# Fitting a nanobody to an acidic surface of a DUF1493 protein

The nanobody in this example covers a patch of helix and loop on a DUF1493 family protein from Capnocytophaga. The surface is rich in aspartate and glutamate, with hydrophobic side chains lying among them. All structures and binding effects described here are computed rather than measured.

Target sequence: MREELQQLIEKFVGKEAFSSQTALNKELHIEGDDAEDLLVAFSEAFEVDISDFPFDDYFYSESKVPYLWFIKFLGLGKEKKPFYIYQLETAIKIKRLL

Starting nanobody: QVQLVETGGGLVQPGGSLRLSCTASGFIIIFAHMNWVRQAPGKGLEWLSLIKHGGGETSYADSVKGRFTISRDNAKNTLYLQMNSLQPDDTAVYFCARSAGNSDAESVDALDHWGQGTQVTVSS

Computed backbone of the complex, before any changes:
């Protein structure tokens, strides 16, 4: 993992241990505005096009973040795909996050 | 599916003001550079303004600088154009459009998705 990418992610999660195989949403619980801010900062830092990224497939909107435990408890939330840090590494290479 | 829908057009008197809205769906608006473009009757497309993704740095064509203001509301996924001091030569169909990729080119040629447009008519 590039040091610049690690430093970027650390701004949002602190000093928690993570690797390229760590899921930002499922394991580090980055959702809502934090997820949007991370991806914008990532796009700016690495010059990666994120305009077509299917955000809703991976992350809950900020309006749902306070209620996530309740939504999941009732089975009402849409299943979200895990978003792995290696997807960001791949996006740096191809200059596009898909 | 990416969709852009403009609203807020209409008839306004010279010197008046109007605010256009563009609601985006199928993508997160702060992930893209967003633009306003217009087409006056019988004329070509004229690029007017851009707001960059993320931090939202803005730019304007000389013809509208000082009179028009681009902005967005990220929570509503909506782009705005505040138009002040409108004159008859501002009469046009106004489009919102998304920049292709990371292009911040101030040109209609760099736009990959367009709305249907909203008519603005400035007449006494």
């Amino acid at each position: 993992m590039r040091e610049e990418l690690q430093q970027l992610i650390e701004k949002f999660v602190g000093k928690e241990a993570f690797s390229s195989q760590t899921a930002l949403n499922k394991e580090l619980h980055i959702e809502g505005d934090d997820a949007e801010d991370l991806l914008v900062a990532f796009s700016e830092a690495f010059e990666v096009d994120i305009s077509d990224f299917p955000f809703d497939d991976y992350f809950y909107s900020e309006s749902k973040v306070p209620y996530l435990w309740f939504i999941k408890f009732l089975g009402l939330g849409k299943e979200k795909k895990p978003f792995y840090i290696y997807q960001l590494e791949t996006a740096i290479k191809i200059k596009r996050l898909l | 599916q990416v969709q852009l829908v403009e609203t807020g057009g209409g008839l306004v008197q010279p010197g008046g003001s109007l605010r256009l809205s563009c609601t985006a769906s199928g993508f997160i608006i702060i992930f893209a550079h967003m633009n306003w473009v217009r087409q006056a009757p019988g004329k070509g497309l004229e690029w007017l303004s851009l707001i960059k993704h993320g931090g939202g740095e803005t730019s304007y064509a000389d013809s509208v600088k000082g009179r028009f203001t681009i902005s967005r509301d990220n929570a509503k996924n909506t782009l705005y154009l505040q138009m002040n001091s409108l004159q008859p030569d501002d009469t046009a169909v106004y489009f919102c459009a998304r920049s292709a990729g990371n292009s911040d080119a101030e040109s209609v040629d760099a736009l990959d998705h367009w709305g249907q447009g909203t008519q603005v008519t400035v007449s006494s």

Residues are numbered sequentially along each chain, not by an antibody scheme. The nanobody's CDR1 loop meets a largely hydrophobic area that includes target Val40 and Phe55. CDR2 lies against target Ser43 and Glu44, and CDR3 reaches the target loop from Glu47 to Asp52. Each round mutates the parent sequence, meaning the best design so far, and is judged against it.

## Round 1: H53Q and G54D

In CDR2, His53 rests against target Ser43 and Glu44, while Gly54 grazes Val40 and Glu44. Together, H53Q and G54D are likely detrimental to binding, and the parent sequence stands. The variant cannot be placed reliably on the target. A new carboxylate near Glu44 may be repelled, but the two effects cannot be separated.

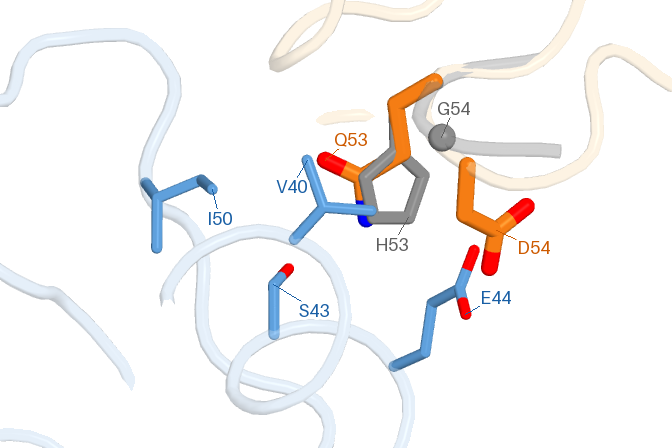
H53Q and G54D, laid onto the parent's pose near target Val40, Ser43 and Glu44, with old side chains gray, new ones orange and target residues blue. Only one of the repeated predictions is pictured each time, with dashes for its possible hydrogen bonds; the text goes by what most predictions agree on, which may be fewer bonds.

## Round 2: G101R and N102S

In CDR3, Gly101 skims target Asp49, while Asn102 packs against Asp49 and hydrogen-bonds to the Glu47 backbone. With G101R and N102S, the predicted interaction is essentially unaffected, and neither mutation is kept. Arg101 hardly engages Asp49, and Ser102 hydrogen-bonds to it, so one polar contact may simply replace another.

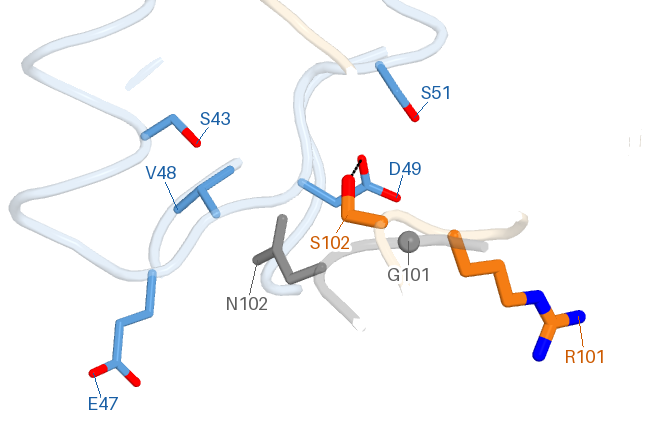
G101R and N102S beside target Glu47, Val48 and Asp49.

## Round 3: I28Q and R98N

Ile28 in CDR1 lies against target Phe55, and Arg98 in CDR3 forms a salt bridge with target Asp52. Combining I28Q and R98N is expected to weaken binding, so both are dropped. No dependable binding geometry emerges. The cause could be the loss of a hydrophobic contact, a charge pair or both.

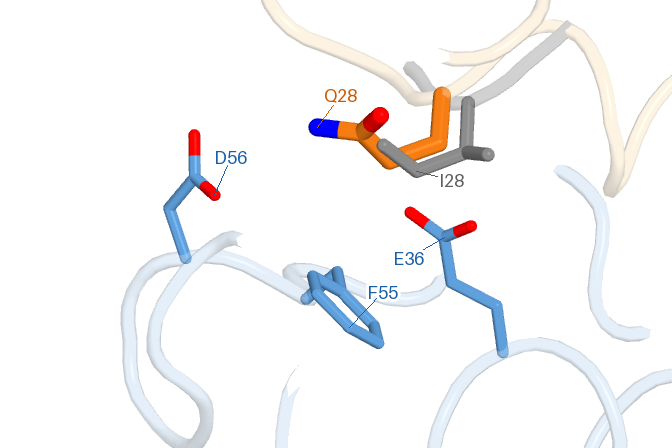
I28Q near target Glu36, Phe55 and Asp56.

## Round 4: R98L

R98L changes only the arginine that pairs with target Asp52. As a result, predicted affinity is lost, and Arg98 stays. The variant's placement is uncertain, but leucine cannot form a salt bridge, which suggests that this charge pair helps hold CDR3 in place.

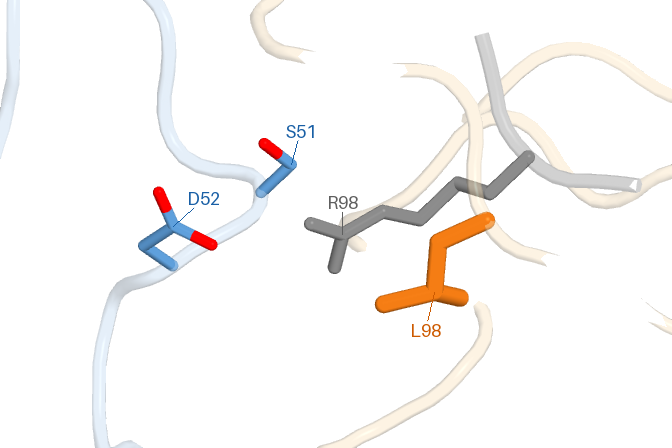
R98L beside target Ser51 and Asp52.

## Round 5: I30Y

Ile30 in CDR1 contacts target Val40. Relative to the parent sequence, I30Y is likely beneficial for binding, and it is carried forward. Tyr30 keeps the Val40 contact, packs against Glu36 and hydrogen-bonds to Asp37. Its flat ring plausibly covers this helical surface better than a branched side chain does.

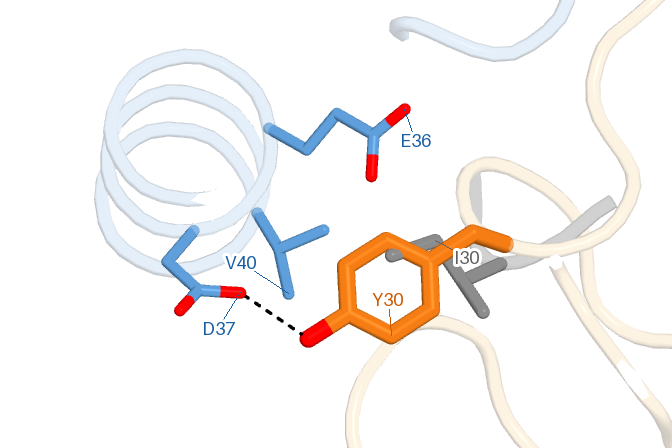
I30Y with target Glu36, Asp37 and Val40.

## Round 6: G101F

Binder Gly101 only brushes target Asp49 and Ser51. The modelled interaction with the G101F variant is about the same, so glycine remains. Although binder His53 picks up a contact with target Ser43, Phe101 scarcely reaches Asp49. The ring apparently finds little surface to bury.

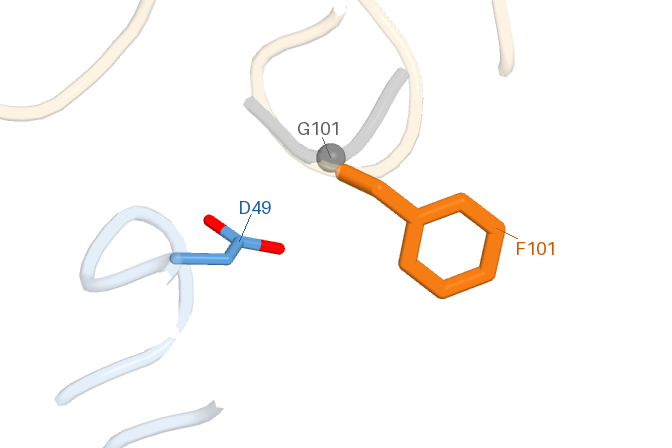
G101F near target Asp49.

## Round 7: Y30F and H53Q

Binder Tyr30 covers target Glu36 and Val40 and bonds to Asp37, while binder His53 now leans on target Glu44. Y30F with H53Q is expected to improve binding, and both enter the parent sequence. Phe30 retains the packing without the hydrogen bond, and Gln53 trades the Glu44 contact for a hydrogen bond to Ser43.

Neither mutation can be credited alone. Still, the tyrosine hydroxyl appears dispensable, and Gln53 is acceptable here, which makes G54D the likelier problem in round 1.

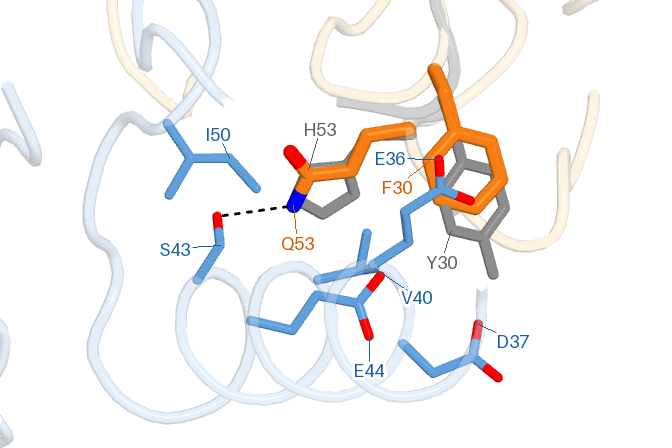
Y30F and H53Q along target Glu36, Asp37, Val40, Ser43 and Glu44.

## Round 8: F30W

Binder Phe30 sits against target Glu36 and Val40. With F30W, affinity is predicted to fall, and the mutation is set aside. Trp30 touches Val40 but no longer Glu36, suggesting that the larger double ring fits the helix less well.

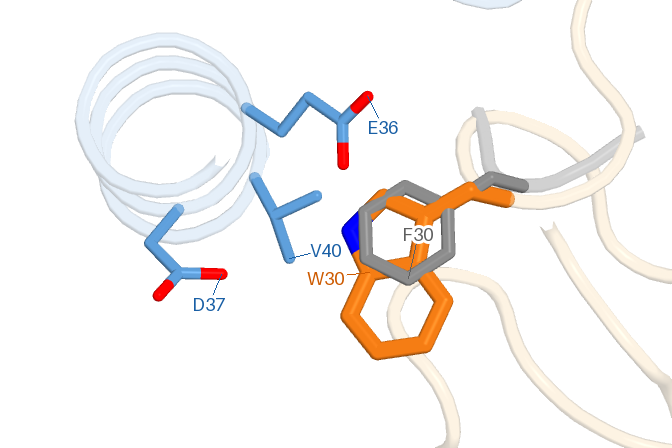
F30W beside target Glu36, Asp37 and Val40.

## Round 9: F30R

F30R replaces the same ring, over target Glu36 and Val40, with a flexible cation. It is likely detrimental to binding, and Phe30 stays. Arg30 packs against Glu36, Asp37 and Val40 and forms salt bridges with both acids, while binder Asn102 loses the hydrogen bond it now makes to target Ser43 in the parent. Charged groups must shed water to pair, and these bridges may not repay that cost along with the lost ring and bond.

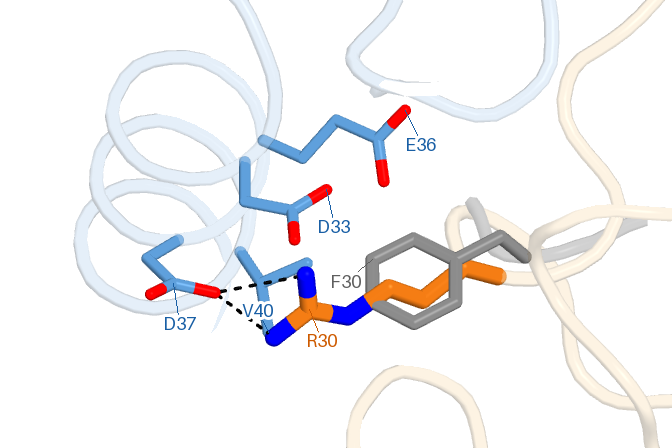
F30R among target Asp33, Glu36, Asp37 and Val40.

## Round 10: G101R

G101R now appears alone, at the binder glycine that skims target Asp49. The interaction is predicted to be largely unaffected, and the parent sequence is retained. Arg101 makes only glancing contact with Asp49 and forms no salt bridge, so mere proximity to an acid seems to offer little.

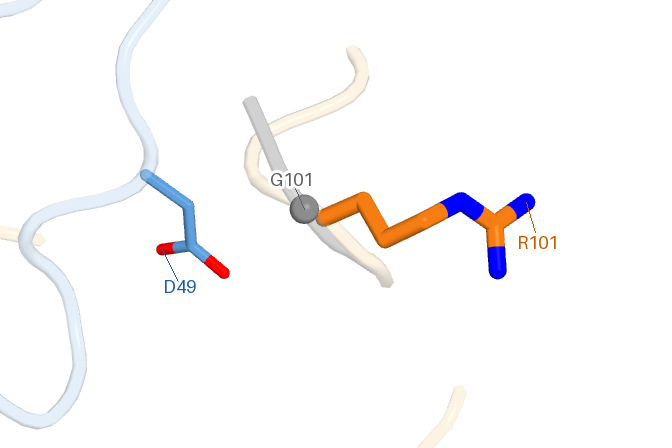
G101R near target Asp49.

## Round 11: F31Q

Phe31 in CDR1 nestles among target Glu36, Leu39, Val40, Ile50 and Phe55. F31Q is expected to weaken binding greatly and is not kept. The variant has no well-defined position on the target. A polar amide is probably a poor substitute for a ring in such hydrophobic surroundings.

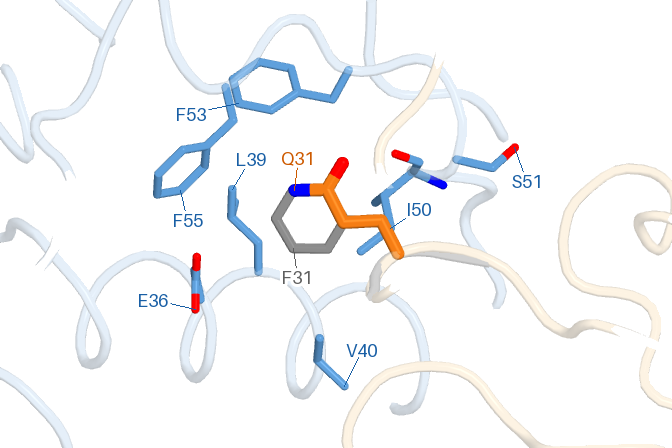
F31Q, laid onto the parent's pose among target Leu39, Val40, Ile50 and Phe55.

## Round 12: F30Y and G101I

Binder Phe30 contacts target Glu36 and Val40, and binder Gly101 lies just within reach of target Asp49. As a result of F30Y and G101I, computed affinity is lost, and neither is retained. Tyr30 keeps the packing and restores the Asp37 hydrogen bond, while Ile101 packs against Asp49. These added contacts do not explain the decline, and either mutation could be responsible.

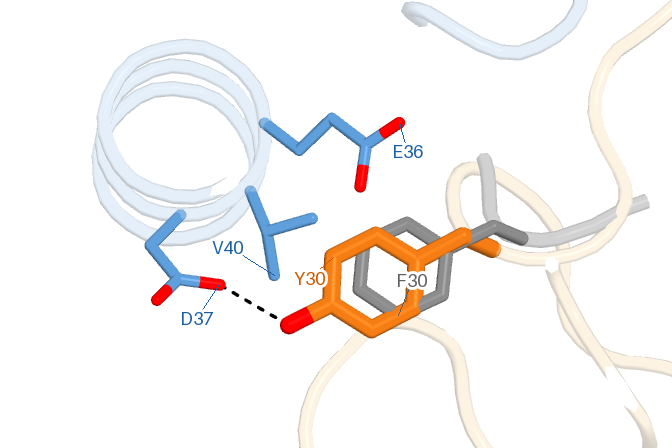
F30Y with target Glu36, Asp37 and Val40.

## Round 13: F27M and N102Q

Phe27 in CDR1 grazes target Ser51 and Asp52, while Asn102 in CDR3 bonds to target Ser43 and rests on Val48. The pair F27M and N102Q is likely unfavorable for binding and is dropped. Met27 brushes only Ser51, Gln102 keeps both contacts and adds Asp49, and binder Arg98 gains a hydrogen bond to the Ser51 backbone. Again, the contacts offer no clear cause.

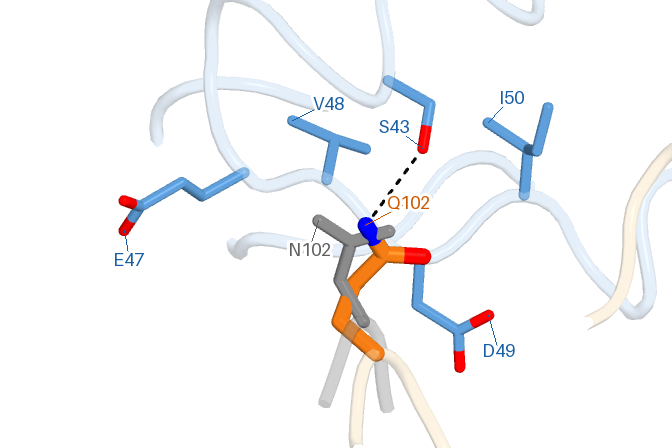
N102Q near target Ser43, Val48 and Asp49.

## Round 14: D104T

Asp104 in CDR3 has no persistent contact with the target. The predicted interaction benefits from D104T, which joins the parent sequence. Thr104 makes no lasting contact either, so direct interactions cannot account for the gain. Removing a negative charge may ease repulsion from the acidic surface, or threonine may alter the loop's preferred shape.

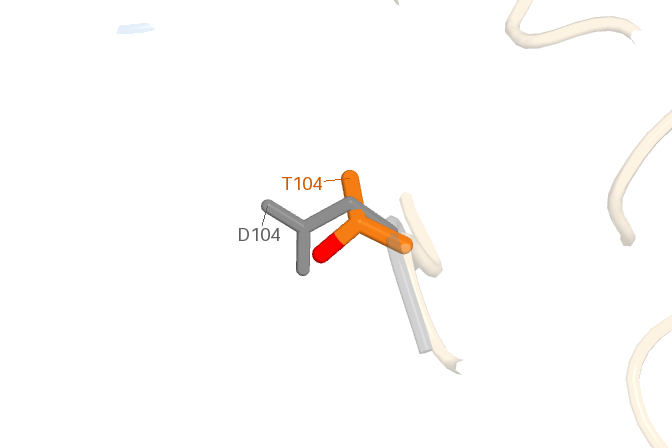
D104T, with no target residue close enough to be drawn.

## Round 15: G101E

G101E puts a carboxylate where the binder's glycine lightly touches target Asp49. It is expected to weaken binding severely, and Gly101 remains. No reliable complex is obtained. Because bulky phenylalanine and arginine are both tolerated here, repulsion from Asp49 and nearby acids is a more plausible cause than size.

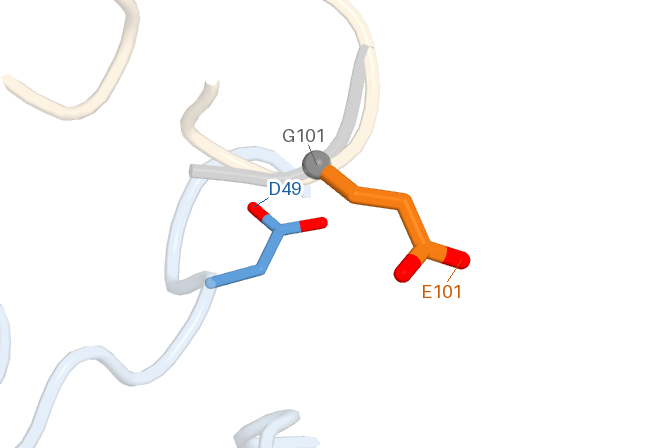
G101E, laid onto the parent's pose beside target Asp49.

## Round 16: N102W

Binder Asn102 hydrogen-bonds to target Ser43 and contacts Val48. N102W brings a predicted loss of affinity and is not adopted. Trp102 lies across Ser43, Glu44 and Glu47, giving up the hydrogen bond and the Val48 contact. A compact polar group seems to suit this site, although round 13 suggests that keeping the bond is no guarantee.

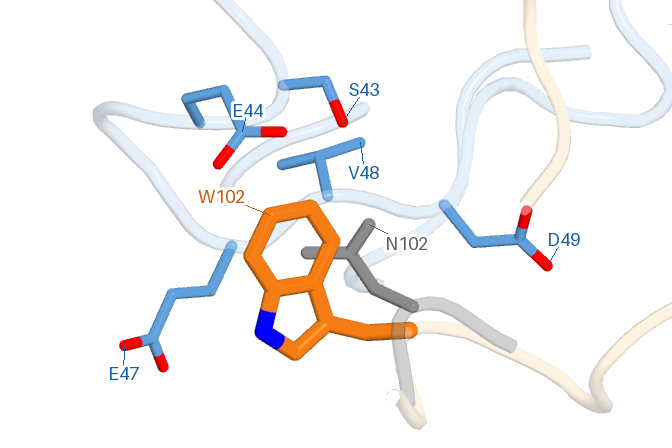
N102W beside target Ser43, Glu44, Glu47 and Val48.

## Round 17: F31Y

F31Y adds a hydroxyl to the binder ring surrounded by target Glu36, Leu39, Val40, Ile50 and Phe55. It is likely very detrimental to binding, so Phe31 stays. Tyr31 keeps the other contacts but loses Leu39. As with glutamine, the site appears to resist a polar group, which may stop the ring from seating fully.

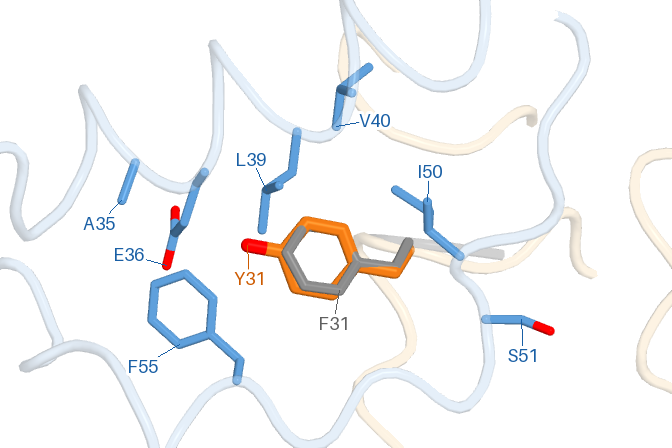
F31Y among target Glu36, Leu39, Val40, Ile50 and Phe55.

## Round 18: Q53V

Gln53 in CDR2 hydrogen-bonds to target Ser43. The modelled interaction suffers with Q53V, and glutamine is retained. Val53 packs against target Val40 instead, which apparently does not make up for the lost polar contact.

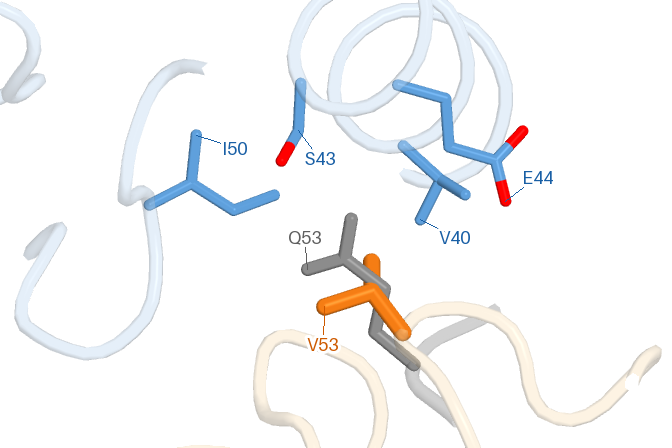
Q53V near target Val40, Ser43 and Glu44.

## The resulting design: I30F, H53Q and D104T

The best design is the parent sequence established in round 14. It is predicted to bind far better than the starting nanobody, with moderate confidence in the modelled interface.

Final nanobody: QVQLVETGGGLVQPGGSLRLSCTASGFIIFFAHMNWVRQAPGKGLEWLSLIKQGGGETSYADSVKGRFTISRDNAKNTLYLQMNSLQPDDTAVYFCARSAGNSTAESVDALDHWGQGTQVTVSS

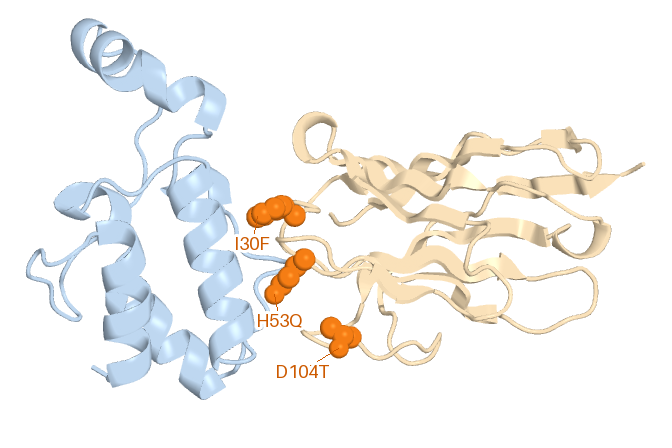
The final complex, with the target pale blue, the binder pale orange and the side chains changed by I30F, H53Q and D104T as orange spheres.

The predictions favor a hydrophobic CDR1 flanked by well-placed polar contacts. Binder Phe31 appears to be the anchor, seated among target Leu39, Val40, Ile50 and Phe55. Beside it, position 30 does best with a single aromatic ring over target Glu36 and Val40, while Ile28, never mutated alone, covers target Phe55. Around this core, the favored design uses the amides of Gln53 and Asn102 to hydrogen-bond to target Ser43, and the positive charge of Arg98 to pair with target Asp52.

The changes to avoid, by the same predictions, are polar groups at binder position 31, tryptophan or arginine at 30, and hydrophobic replacements at 53, 98 or 102. Acidic residues at 101 and 104 are also disfavored, and glycine and threonine serve better there. Yet the arginines added at 30 and 101 bring no predicted gain, so this acidic surface seems to reward the removal of stray negative charge more than the addition of positive charge.